Biochemist: How does a nanobody grip a site that mixes greasy strands with polar, charged loops? Our target is the lipid A 3-O-deacylase PagL from Paracoccaceae.

Target: MVRTSVLAAILAASIGAAPTAAQEAPALTFALGANSSGSFEGFAGWRGAPVWHGFQPTVGASLSNRGEGWVGAGLAYTWRAAQQPGFLRVAVMPGLYRQGNGRNLGGAIEFRSSLEVGLRLRSGGEVALGVAHRSNAGIYNTNPGLNTAYLGYSMPLD

Starting nanobody: EVQLVESGGGLVQAGESLRLSCAASGSISGALSLGWYRQPPGKQREGVAAIILDILTRYAESVKGRFAISKANAKNTVYLQMNSLRPEDTAVYYCKVSTVLDAYWGQGTQVTVSS

The two are predicted to dock like this:
């Protein structure tokens, strides 16, 4: 919590205006991450152009080397520096989780919340570092959660 | 460093066809995306067609069914076949090649479609 606030403050100082629809092309999204359960996961997905007040639809799926699987859809929002390649992005994605041989999260319904910071490259692609948290939001009797630190890449579909 | 040269533009009448070519100075087999863009007179540049990750092909709605993008890796060339041309297709057409880090653009070739 404290670490998240410090990171947000640093990025806010470097980011100017809220994003416009013209800045956010649809993209394929990829990530490789390490889970707090001790597993490693791959993520693949899609992020669309903004559809409502700057929010971007997004869908994605992940699978770990222990069979921890997840698929979901939701919304993302991107803040960009006005004259710099840096960006901050958040997303919240309701989804469905399968334990495989990994961590029991209390139930299948799991929300993926993520925060990433990154750079837009001259290709129009993006590289990012991020953290994600999966939670069932108290829908089930237990809510152990799963944290992921990841390295992401996205490529525009425009 | 990849340099791109478009060719095949010209003046044609509505309903005719043109094939644009984009010759690259280096290999295009490793590109993440290959595409064609156009800038109509007095308007902003817009996407026309793209090959993405060598497996996805996308077209602007205004050209679907009329235009076809392709490539020849052995020739380091990207093509745009433009059929059933309309006056609103009049524009400067640009080739774009994108890698992980960079994008490269051609100088453009003029296509003019008269009534």

Structural biologist: It has to cover hydrophobic surface while finding partners for charges and backbone groups. The target's strands present Leu121, Tyr153, Met155 and Pro156, and its loops Arg122, Ser123 and Asp158. Numbering is sequential along each chain, with no antibody scheme. All structures and binding effects here are predicted, and none is measured.

Biochemist: Start in CDR3. Is the T99A variant a stronger binder?

Structural biologist: No, it's predicted to be weaker. The binder's Thr99 only grazes target Ser123 and Tyr153, yet alanine leaves no reliable binding mode. Such light contacts don't explain the loss, though threonine may support the loop's shape. The starting design remains the parent sequence.

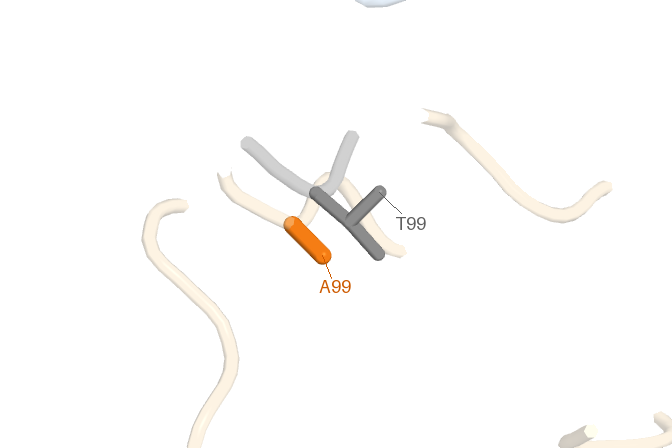
T99A, with no target residue close enough to draw; close-ups show old side chains in gray, new ones in orange and target residues in blue. Only one of the repeated predictions is pictured each time, with dashes for its possible hydrogen bonds; the text follows the consensus of the predictions, so the two can differ.

Biochemist: S33Q, in CDR1: good idea or bad idea for binding?

Structural biologist: Good idea, predicted affinity rises. Serine has no steady contact, while the longer glutamine brushes the target from Met155 to Asp158. Binder Tyr37 also settles against target Asp158, and binder Lys96 gains a salt bridge to it, so the benefit may be partly indirect. S33Q enters the parent sequence.

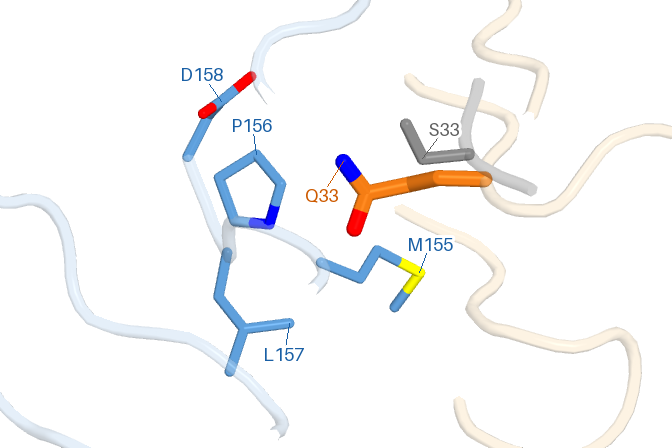
S33Q beside target Met155, Pro156, Leu157 and Asp158.

Biochemist: Tell me whether Q33E+D54N gains or loses affinity.

Structural biologist: It loses a great deal of predicted affinity and cannot be placed reliably. Glutamate would put negative charge near target Asp158, suggesting repulsion. Binder Asp54, in CDR2, has no steady contact, but neither replacement is isolated.

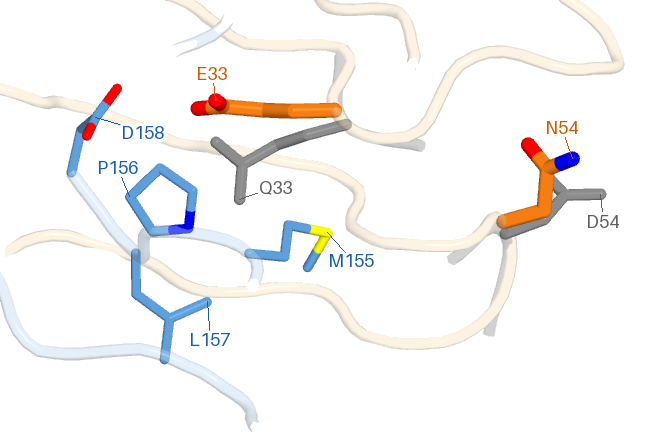
Q33E+D54N laid onto the earlier design's pose, near target Met155 through Asp158.

Biochemist: In your view, is V100F a gain or a loss?

Structural biologist: Seemingly neither; the prediction is a wash. In CDR3, valine rests against target Tyr153, and its backbone hydrogen-bonds to that residue and Ser123. Phenylalanine extends the packing to target Leu121 and Val127 but gives up the Tyr153 hydrogen bond, perhaps an even trade. Valine stays.

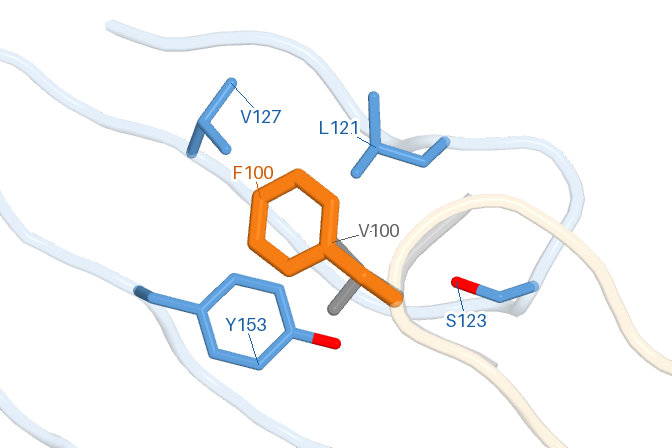
V100F among target Leu121, Ser123, Val127 and Tyr153.

Biochemist: Is S98R a stronger binder?

Structural biologist: Yes, it's predicted to be stronger. This CDR3 serine has no lasting contact. Arginine lies against target Pro156, hydrogen-bonds to the Ser123 backbone and forms a salt bridge with Asp158, as binder Lys96 loses its own. Its length and branched, charged tip probably let it link both target loops. Binder Gln33 also gains packing with target Met155, and Tyr37 a hydrogen bond to the target's Asp158 backbone. S98R joins the parent sequence.

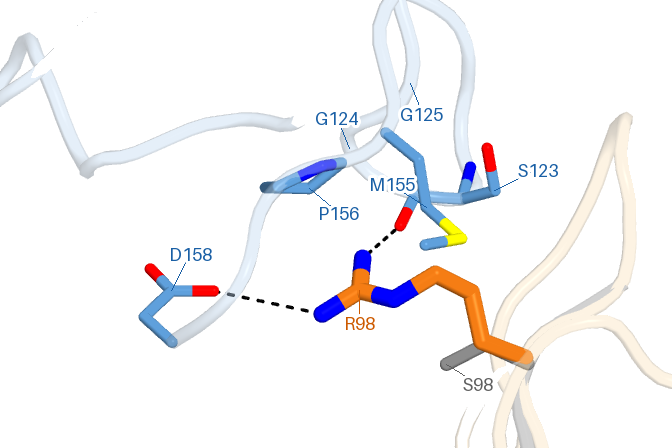
S98R with target Ser123, Pro156, Asp158 and their neighbors.

Biochemist: L53S+R98K: good idea or bad?

Structural biologist: Bad idea; predicted binding drops sharply, with no dependable complex. In the parent sequence, CDR2's Leu53 covers target Phe30 and Met155, which small, polar serine would do poorly. Lysine keeps the charge at 98 but offers fewer hydrogen bonds than arginine. Either could be responsible.

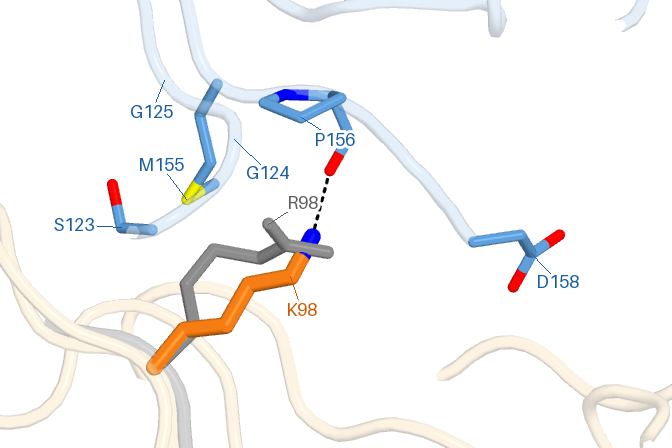
R98K near target Ser123, Pro156 and Asp158.

Biochemist: Does L32Y gain or lose affinity?

Structural biologist: It loses affinity in the prediction. CDR1's Leu32 nestles against target Tyr153 and Met155. Tyrosine keeps Met155 and reaches Pro156, hydrogen-bonding to its backbone, but leaves Tyr153. Binder Gln33 and Leu53 both lose Met155, and Gln33 loses its own bond to Pro156. The ring seems to displace its neighbors.

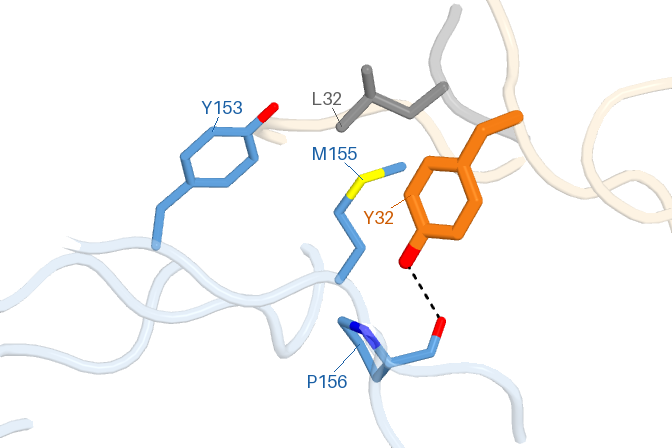
L32Y beside target Tyr153, Met155 and Pro156.

Biochemist: Would you call L32F+L53Y a gain or a loss?

Structural biologist: Seemingly a large loss, with no convincing placement predicted. Both binder leucines touch target Met155, so two aromatic rings may crowd that patch. Their separate effects are unknown.

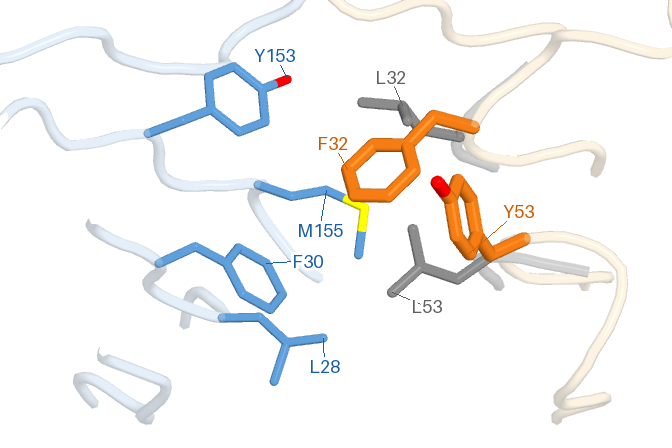
L32F+L53Y with target Leu28, Phe30, Tyr153 and Met155.

Biochemist: Is L53F+L101P a stronger binder?

Structural biologist: No, it's predicted to be far weaker, and its position is uncertain. CDR3's Leu101 makes backbone-to-backbone hydrogen bonds with target Arg122 and Ser123. Proline has no amide hydrogen to donate and could disrupt that pairing, though the added bulk at binder position 53 may hurt too.

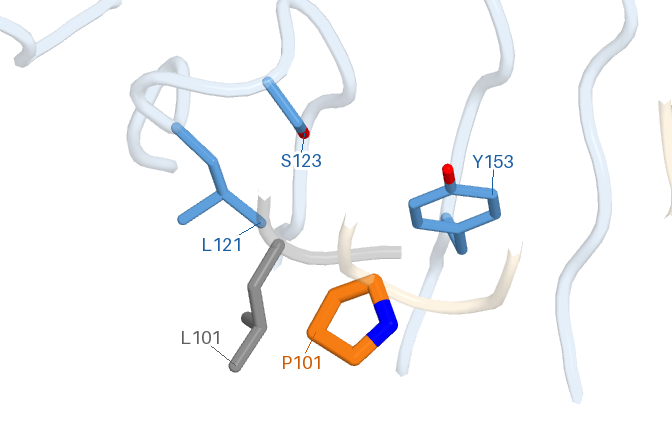
L101P near target Leu121, Ser123 and Tyr153.

Biochemist: L32N: good idea or bad?

Structural biologist: Neither, really. Modelled binding holds steady. Asparagine keeps the contact with target Met155 and swaps leucine's packing against Tyr153 for a hydrogen bond, while binder Val100 loses its bond to that tyrosine. Alongside the L32Y result, this suggests size matters more here than greasiness. Leucine stays.

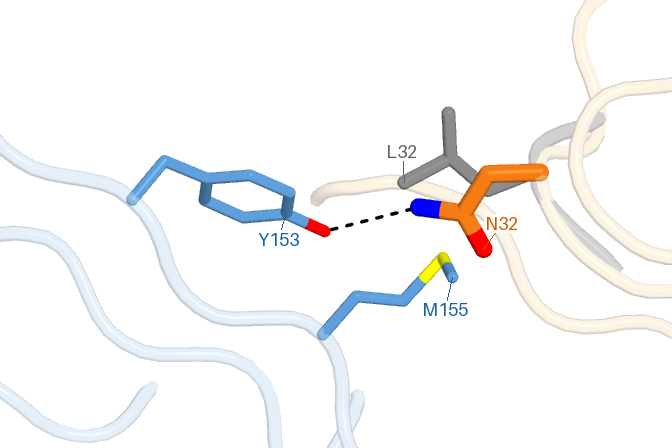
L32N beside target Tyr153 and Met155.

Biochemist: Tell me whether I52V+D102E gains or loses affinity.

Structural biologist: Neither; predicted affinity is about unchanged. At CDR2 position 52, either residue just skims target Leu28, Met155 and Leu157. In CDR3, glutamate preserves aspartate's salt bridge to target Arg122 and adds packing, but binder Leu101 loses its backbone bond to that arginine. The parent sequence stands.

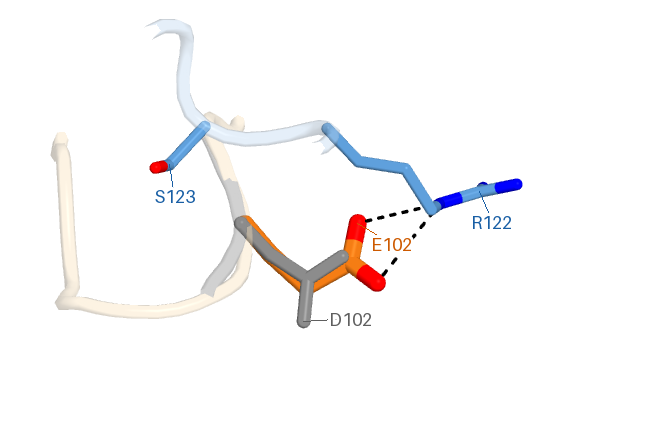
D102E with target Arg122 and Ser123.

Biochemist: Is L101I+A103L a gain or a loss?

Structural biologist: Seemingly a gain, by the prediction. Isoleucine retains the backbone bonds to target Arg122 and Ser123, and its branching may favor an extended CDR3. Alanine at 103 scarcely reaches those two residues, whereas leucine presses against Ser123. Neither can claim the credit alone, and both enter the parent sequence.

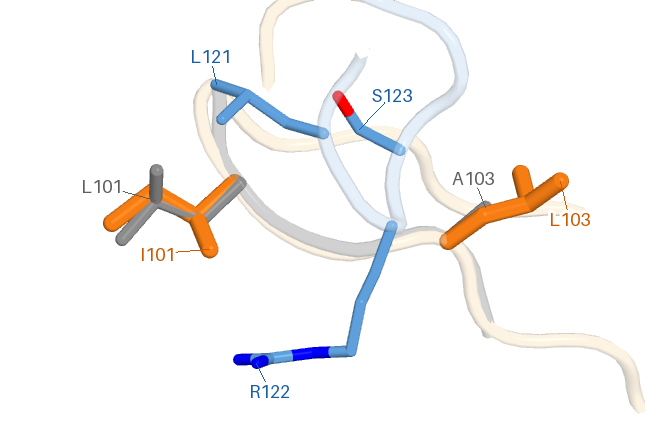
L101I+A103L near target Leu121, Arg122 and Ser123, with the old binder laid onto the new pose.

Biochemist: Is L32A+R98N a stronger binder?

Structural biologist: No, it's expected to be far weaker, with no trustworthy binding mode. Alanine would cover less of target Tyr153 and Met155. Short, neutral asparagine cannot reproduce arginine's salt bridge to target Asp158, and probably cannot span the Ser123 and Pro156 backbones as arginine now does. Both may contribute.

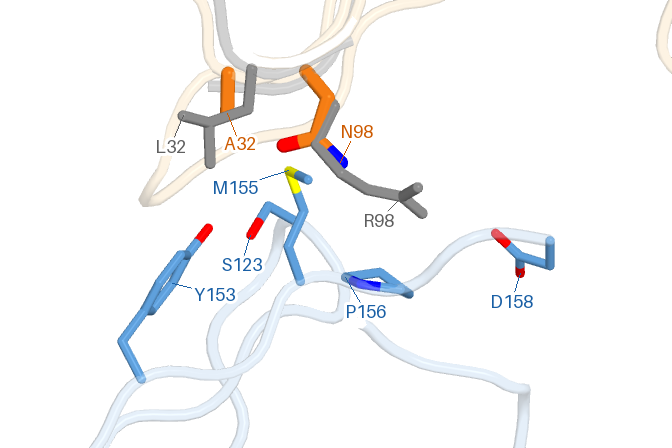
L32A+R98N with target Ser123, Tyr153, Met155, Pro156 and Asp158.

Biochemist: R98S: good idea or bad?

Structural biologist: Bad idea; predicted binding drops. Restoring serine removes this position's steady contacts. Binder Lys96 regains its salt bridge to target Asp158 and Tyr37 packs there, but both lose their bonds to its backbone. Even with a new backbone bond from binder Thr99 to target Ser123, the compensation appears incomplete. This single replacement supports arginine's importance.

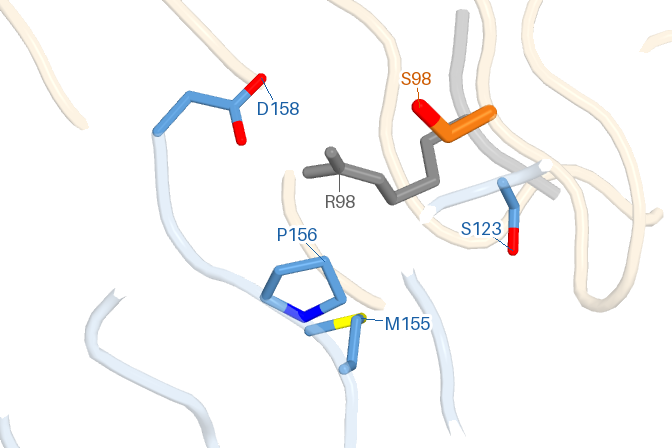
R98S near target Ser123, Met155, Pro156 and Asp158.

Biochemist: Does R98N+T99K gain or lose affinity?

Structural biologist: It loses predicted affinity heavily, and no reliable complex emerges. Arginine's links to target Ser123, Pro156 and Asp158 are given up, and lysine next door evidently doesn't rescue them. Losing Thr99, which sits lightly by target Ser123 and Tyr153, may add to the damage.

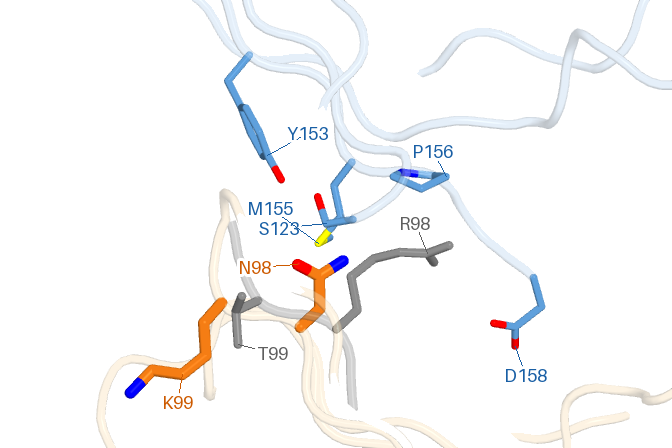
R98N+T99K with target Ser123, Tyr153, Met155, Pro156 and Asp158.

Biochemist: Which design comes out best overall?

Structural biologist: The one carrying S33Q+S98R+L101I+A103L. It is predicted to bind far better than the start, although its modelled interface is only moderately confident.

Final nanobody: EVQLVESGGGLVQAGESLRLSCAASGSISGALQLGWYRQPPGKQREGVAAIILDILTRYAESVKGRFAISKANAKNTVYLQMNSLRPEDTAVYYCKVRTVIDLYWGQGTQVTVSS

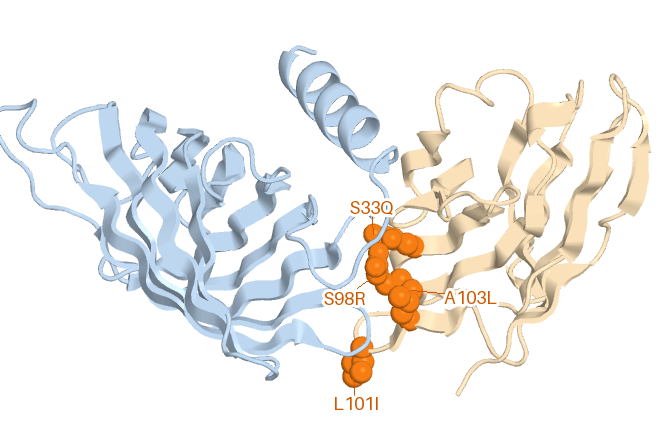
The final complex, with the target pale blue, the binder pale orange and side chains that differ from the start as orange spheres.

Biochemist: So what does this target want from a binder?

Structural biologist: The predictions favor complementary charges: arginine at binder position 98 for target Asp158, and an acid at 102 for target Arg122. Binder Tyr37 and Lys96 add bonds to the Asp158 backbone. The backbone of binder residues 100 and 101 holds the target's Arg122–Ser123 loop, with valine or phenylalanine at 100, and Ile101 and Leu103 favored as a pair. Around target Met155, they favor a medium-sized residue at binder position 32, glutamine at 33 and leucine at 53.

They argue against tyrosine at 32, alanine at 99 and serine at 98. Other replacements at 98, an acid at 33, aromatics at 32 and 53 together, any departure from Leu53 and proline at 101 also look risky, though that evidence comes only from paired replacements.